# Design review of a nanobody against the CNT-1 Arf-GAP domain

The target was the Arf-GAP domain of Caenorhabditis elegans CNT-1 (Arf-GAP with ANK repeat and PH domain-containing protein).

Target sequence: TTAFEQVRRVPGNEVCADCGSPAPKWVSINLGVVLCIECSGAHRSLGVQTSKVRSLCMDSIDNELRDVLLALGNRQVNEIFLAHLPPADSIVPPQINEKSARPAREAWIKAKYVERRFAVAEDTRA

Starting nanobody, numbered sequentially like the target: QWQLVESGGGLVQAGGSLRLSCTASGFLSNVLFVGWYRQTAGNEREWVALINRNGRLLYADSVKGRFTISRDNAKNTVYLQMNSLKPEDTAVYYCTALLLRLRLSELEYYWGQGTPVTVSS

This is the structural model for those sequences.
């Protein structure tokens, strides 16, 4: 679709936000990340309160959501969730890649988004 | 609470310029973008110009080449320079930020109170 073509051109959306797999076709509309099919499945296991997954190819994306996604992108969302990564040999759980099995994907995705192990500090004033 | 305060609106003749300012009450590391939306009577708010946390600038087609968004991080302030104004630019302009509410797993908009801009023909 036109929305899919526009969103995939946003810097960082060339690859899945979580595993780096090329040409991701799924999105978490509440987290603002574009995902491959395997990581989208791991996101679904977190529940809709944590991640609301849609297909960029098959689901309709209204203009307001599209405009938000065009302004976001995996790069800047990852800067929030991965702001405090330790050196690569010290990261726990290990980062995943496109060949990682489902349990590894779930562990990483849970650490990243649910435990927010590496995220910026959230301001409590708002 | 975290707030956005905008200023700089007013009445201007077509072809004129205005500069809008928006100051945030503090820095928030989970802000994804800051910018400007506008609303004409009877219509939904529409985005105008945004600057994301990486410095990427986005403009609505209707304002490209005429409006410029910029940021002064030391002052927590975003500016919208509006040149070559047209009557169709008449609207209430809102400073807007989008935040990622980490614990809620939500994208949340924050809005200023709005500053009216009227462009007379």
């Amino acid at each position: 679709t036109t929305a899919f073509e526009q969103v995939r051109r946003v810097p960082g959306n060339e690859v899945c936000a979580d595993c780096g797999s090329p040409a991701p076709k799924w999105v978490s509309i509440n987290l603002g990340v574009v995902l491959c099919i395997e990581c989208s499945g791991a996101h679904r296991s977190l529940g809709v309160q944590t991640s609301k997954v849609r297909s960029l190819c098959m689901d309709s994306i209204d203009n307001e959501l599209r405009d938000v996604l065009l302004a976001l992108g995996n790069r800047q969302v990852n800067e929030i969730f991965l702001a405090h990564l330790p050196p690569a040999d010290s990261i726990v759980p290990p980062q995943i890649n496109e060949k990682s099995a489902r349990p590894a994907r779930e562990a990483w995705i849970k650490a990243k988004y649910v435990e927010r192990r590496f995220a910026v500090a959230e301001d409590t004033r708002a | 609470q975290w707030q956005l305060v905008e200023s700089g609106g007013g009445l201007v003749q077509a072809g004129g310029s205005l500069r809008l300012s928006c100051t945030a009450s503090g820095f928030l590391s989970n802000v994804l973008f800051v910018g400007w939306y506008r609303q004409t009577a009877g219509n939904e708010r529409e985005w105008v110009a945004l600057i994301n946390r990486n410095g990427r600038l986005l403009y609505a087609d209707s304002v490209k080449g005429r409006f410029t968004i910029s940021r002064d991080n030391a002052k927590n302030t975003v500016y919208l320079q509006m040149n070559s104004l047209k009557p169709e630019d008449t609207a209430v302009y809102y400073c807007t930020a989008l935040l990622l509410r980490l614990r809620l797993s939500e994208l949340e908009y924050y809005w200023g109170q709005g500053t009216p801009v009227t462009v007379s023909s």

All structures and outcomes here were computed rather than measured, so every effect on binding is a prediction.

## CDR2 and CDR1 along the target's helix and tail

The first mutant, Asn54Tyr, replaced a CDR2 asparagine that lay against target Gln76 and hydrogen-bonded to Glu79. It scored far below the starting design, which remained the incumbent. The tyrosine kept both partners and bonded to the backbone of target Arg75, but binder Phe33, Asn52 and Arg53 lost contacts. Accommodating the ring may have disturbed its neighbors.

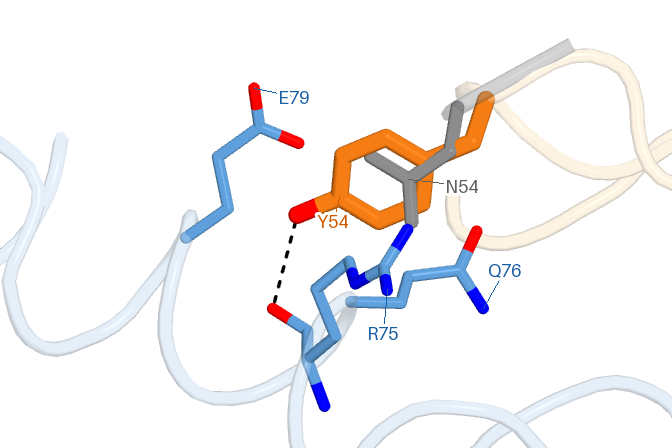
Asn54Tyr beside target Arg75, Gln76 and Glu79, with the old side chain gray, the new one orange and target residues blue. These views use one predicted model apiece and draw its polar contacts as dashes; the discussion ignores those that don't recur across predictions.

Leu28Tyr enlarged a CDR1 residue resting on Asp123 in the target's C-terminal tail. This mutant probably scored below the incumbent. The tyrosine also reached target Thr124 and Arg125, while binder Phe33 and Leu98 came away from target Leu72, perhaps a poor exchange of hydrophobic packing for polar surface.

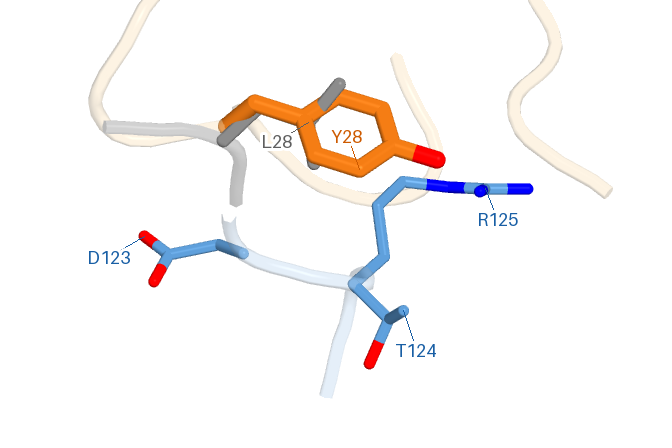
Leu28Tyr with target Asp123, Thr124 and Arg125.

In CDR1, Leu32Gln put an amide where leucine had nestled among target Leu72, Gln76 and Ile80. The score fell far below the incumbent's. No reliable binding pose emerged, suggesting that this largely nonpolar patch suited a polar side chain badly.

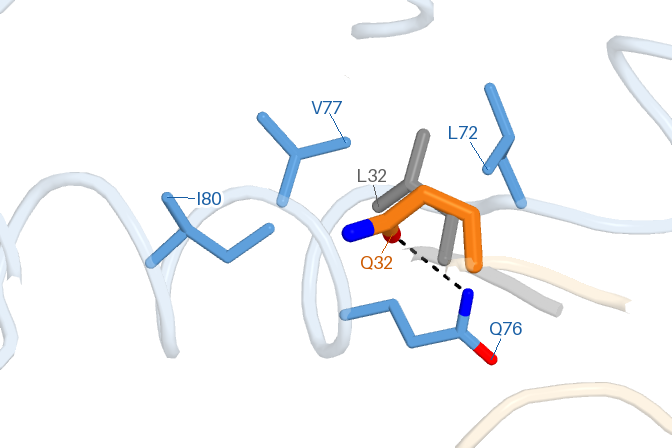
Leu32Gln among target Leu72, Gln76, Val77 and Ile80.

Ser29Leu, Asn30Thr and Asn54Tyr came together. Binder Ser29 had bonded to the backbone of target Ala121, binder Asn30 had grazed target Ile80, Val120 and Glu122, and Asn54 had met target Gln76 and Glu79. The mutant scored below the incumbent. Leu29 now touched target Val120, Thr30 touched Ile80, and Tyr54 lay on Arg75 and Gln76. Losing the bonds to Ala121 and Glu79 may have outweighed that packing.

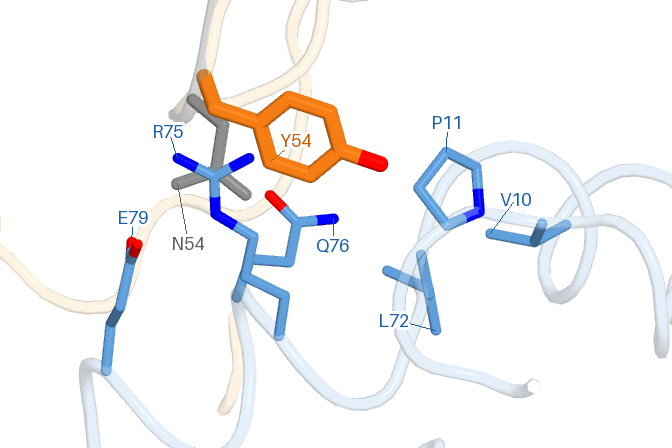
Asn54Tyr near target Pro11, Arg75, Gln76 and Glu79.

## CDR3 and its neighbors at the target's loops

Leu28Pro, Ser105Asn and Tyr109His altered residues touching target Asp123, Thr50 and Val68, respectively; the backbone of Ser105 also bonded to target Asn30. This combination scored about level with the incumbent and was not kept. Pro28 still met Asp123, Asn105 retained the backbone bond and leaned on target Leu31, and His109 only brushed Val68. Either each change was tolerated or their effects cancelled.

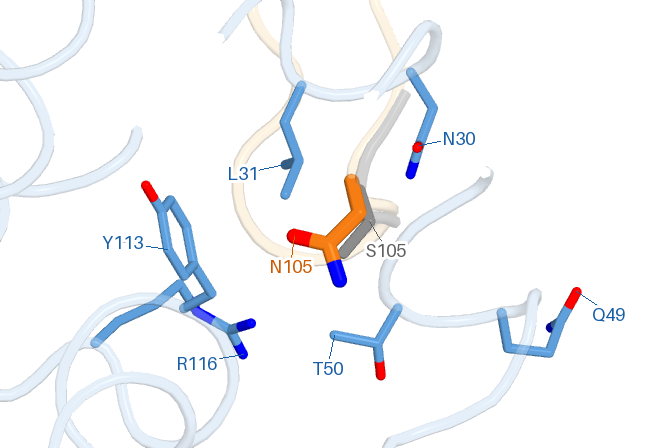
Ser105Asn with target Asn30, Leu31 and Thr50.

Another mutant combined Ser29Met, Arg101Ser and Leu102Phe. Ser29 had bonded to target Ala121, Arg101 had skimmed Glu122 and Ala126, and Leu102 had packed against Ile80, Phe81 and Glu122, with a backbone bond to Glu122. It scored far below the incumbent, and the model could not place it with confidence. Crowding by Phe102 was one possible cause, but no mutant isolated it.

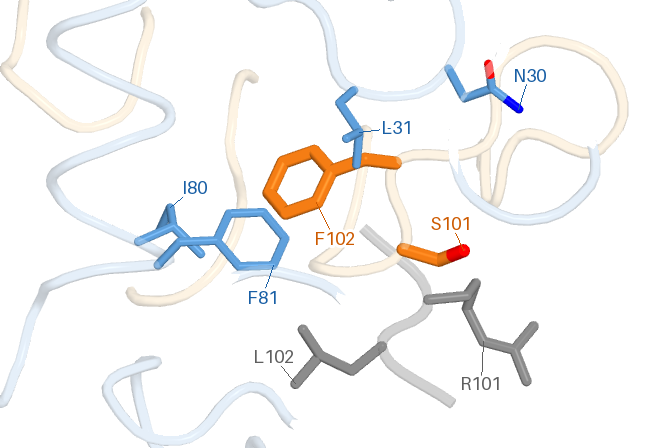
Leu102Phe and Arg101Ser near target Asn30, Leu31, Ile80 and Phe81, with the old binder laid onto the new pose.

Asn52His, Leu98Tyr and Leu107His introduced rings into CDR2 and CDR3. Asn52 had bonded to the backbone of target Ala71 and touched Gln76; both leucines had touched target Leu72, and Leu107 also target Asn30. The result was a score far below the incumbent's, with no dependable pose. Bulkier, more polar groups plausibly fitted poorly around Leu72, though their separate effects were unknown.

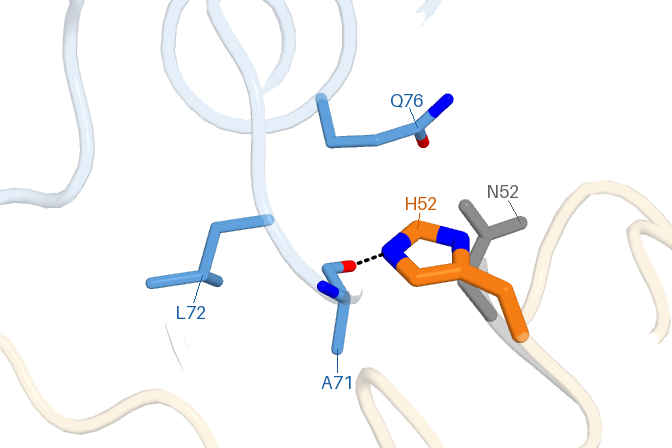
Asn52His beside target Ala71, Leu72 and Gln76.

Asn54Tyr was next combined with Gly55Asp and Ser105Phe. Asn54 had engaged target Gln76 and Glu79, Gly55 had no consistent partner, and Ser105 had met target Asn30 and Thr50. This mutant scored above the incumbent and replaced it. Tyr54 lay on target Arg75 and Gln76, Asp55 found no steady partner, and Phe105 kept the backbone bond while covering target Leu31, Thr50 and Val114. Since Asn54Tyr alone had done badly, the added hydrophobic burial at 105 was an attractive explanation, but Asp55 or a joint effect could not be excluded.

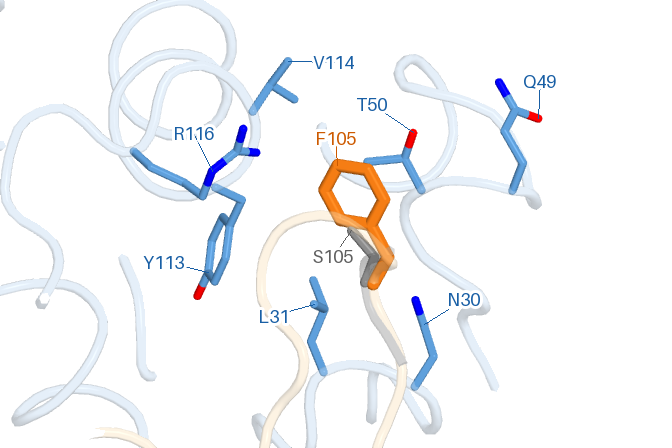
Ser105Phe among target Asn30, Leu31, Thr50 and Val114.

On that background, Glu106Arg reversed the charge of a CDR3 residue in marginal contact with target Asn30. It scored above the incumbent and was carried forward. The arginine's contact was just as marginal, so direct contacts did not explain the gain; longer-range electrostatics may have contributed.

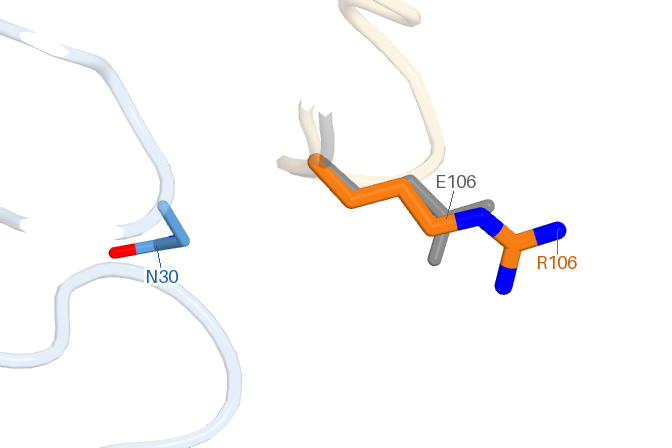
Glu106Arg near target Asn30.

## CDR1 and the surface around target Leu72 and Ile80

The binder mutation Asn30His changed a residue that only grazed target Ile80 and Glu122. Its score landed far below the incumbent's. His30 packed against and bonded to target Asp123, while binder Leu28, Ser29 and Leu32 lost their respective packing on Asp123, Val120 and Ile80. The new bond apparently came at the expense of the loop's existing fit.

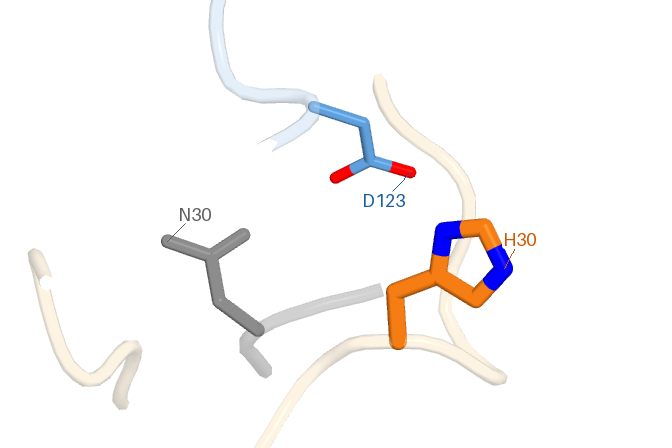
Binder Asn30His and target Asp123, with the old binder laid onto the new pose.

Leu32Phe, Arg103Trp and Tyr109Trp added aromatic bulk. Leu32 had sat among target Leu72, Gln76 and Ile80, Arg103 had touched Arg116 and made a backbone bond to Glu122, and Tyr109 now only brushed Val68. Together they scored far below the incumbent. Phe32 exchanged target Gln76 for Val77, Trp103 rested on Glu122 without the bond, and Trp109 pressed on Val68. Several CDR1 contacts disappeared, suggesting that the combined bulk shifted that loop.

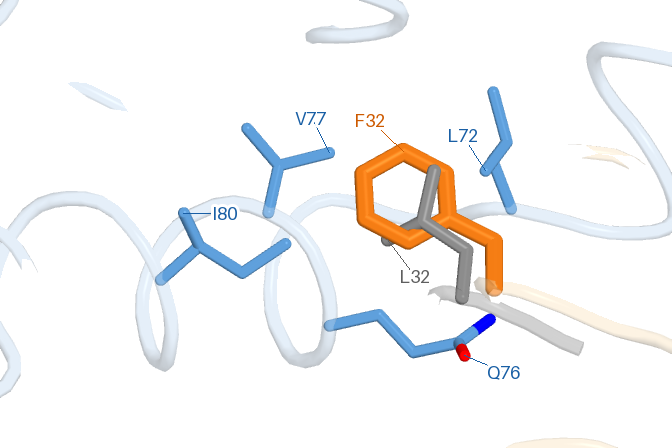
Leu32Phe with target Leu72, Gln76, Val77 and Ile80.

Phe33Glu swapped the CDR1 ring covering target Ala71 and Leu72 for a carboxylate. The mutant scored far below the incumbent. It had no convincing pose, probably because a charge was costly to bury against these nonpolar residues.

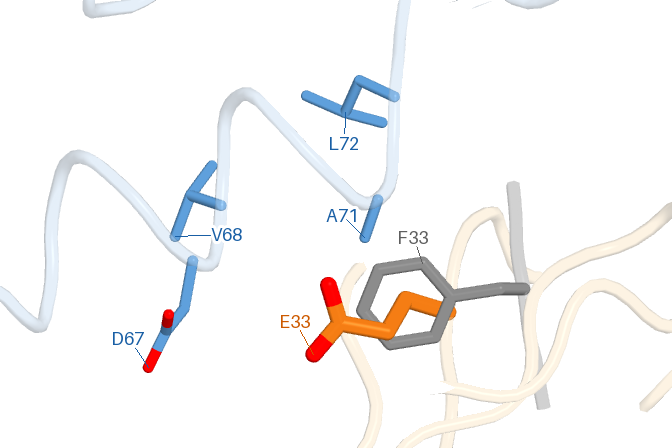
Phe33Glu beside target Asp67, Val68, Ala71 and Leu72.

## The rim of the interface

Tyr54Trp enlarged the CDR2 ring lying on target Arg75 and Gln76, and it scored below the incumbent. Tryptophan kept Arg75 and gained packing and a hydrogen bond at Glu79, but left Gln76. That bond was evidently not enough to ensure improvement.

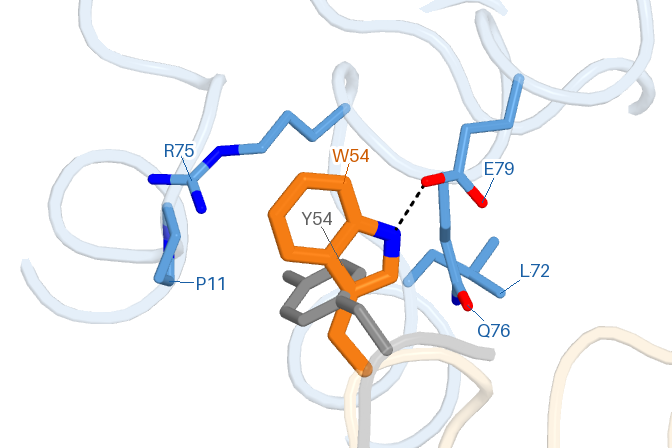
Tyr54Trp near target Arg75, Gln76 and Glu79.

Tyr109Leu removed a CDR3 ring that scarcely reached target Val68. The score dropped far below the incumbent's. Leu109 made no lasting target contact, and binder Leu28, Ser29 and Phe33 lost packing despite some gains elsewhere. The tyrosine may have supported the binder's own loops, a role the histidine tried earlier might also have filled.

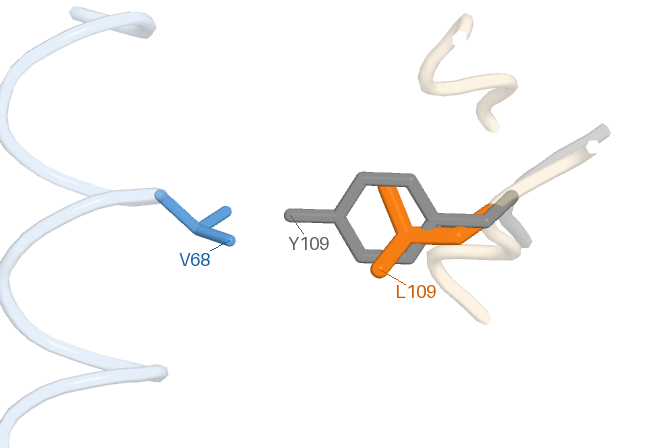
Tyr109Leu with target Val68.

Tyr54Asn and Asp55Gly restored the original CDR2, alongside Phe105Ala. Tyr54 had touched target Arg75 and Gln76, Asp55 nothing consistently, and Phe105 target Leu31, Thr50 and Val114. This mutant scored below the incumbent. Asn54 regained its bond to Glu79, while Ala105 kept Thr50 and the backbone bond to target Asn30 but lost Leu31 and Val114. That fitted a benefit from the ring at 105, again without isolating it.

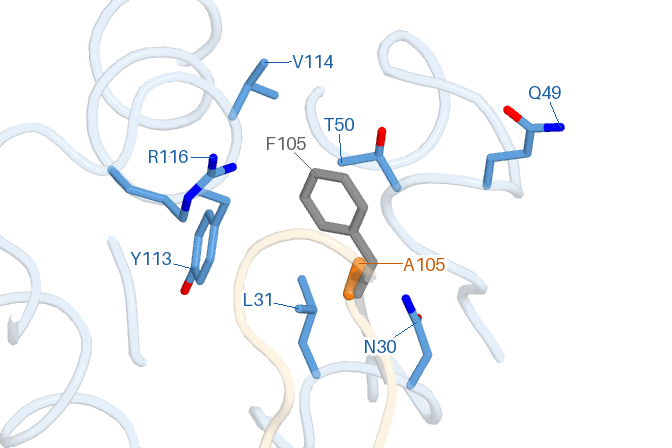
Phe105Ala among target Asn30, Leu31, Thr50 and Val114.

Val31Leu lengthened a CDR1 residue that had no regular contact with the target. It scored slightly above the incumbent and was kept. The leucine just reached target Ile80, too lightly to explain the gain with any certainty.

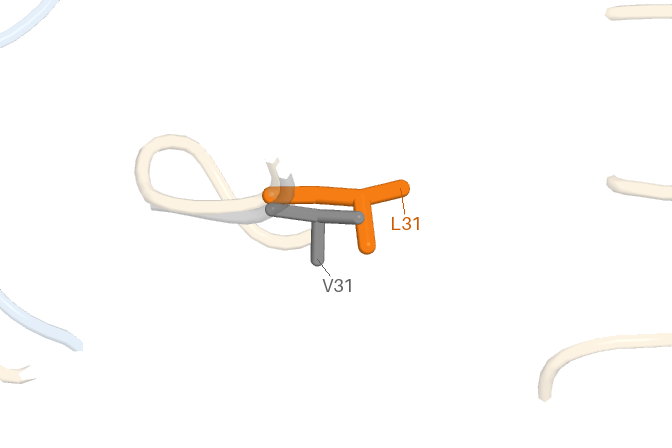
Binder Val31Leu, with no target residue close enough to be drawn.

## The whole interface

The best design carried Val31Leu, Asn54Tyr, Gly55Asp, Ser105Phe and Glu106Arg. It scored far above the starting nanobody, and its interface was predicted with confidence.

Final sequence: QWQLVESGGGLVQAGGSLRLSCTASGFLSNLLFVGWYRQTAGNEREWVALINRYDRLLYADSVKGRFTISRDNAKNTVYLQMNSLKPEDTAVYYCTALLLRLRLFRLEYYWGQGTPVTVSS

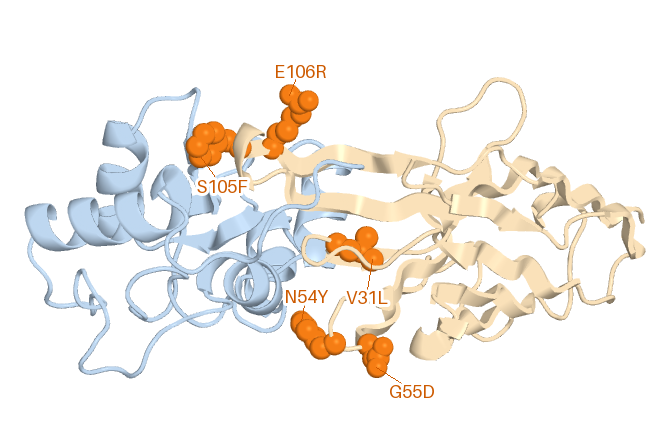
The final complex, with the target pale blue, the binder pale orange and side chains that differ from the start as orange spheres.

The predictions favored a hydrophobic center, with binder Leu32, Phe33, Leu98, Leu100, Leu102 and Leu107 covering target Ala71, Leu72, Ile80 and Phe81. Single mutations supported this most directly at 32 and 33. Polar contacts surrounded it, including binder Ser29 with target Ala121, Arg53 with Glu79, and Arg101 and the Arg103 backbone with Glu122.

At the rim, they favored Phe105 against target Leu31 and Val114, in company with binder Tyr54 and Asp55. They also preferred arginine to glutamate at 106, tyrosine to leucine at 109 and, slightly, leucine to valine at 31. They argued against polar or charged replacements at binder positions 32 and 33, histidine at 30, tryptophan at 54, several new rings at once near the center, and extra contacts with the target's tail gained at the cost of packing on Leu72 or Ile80.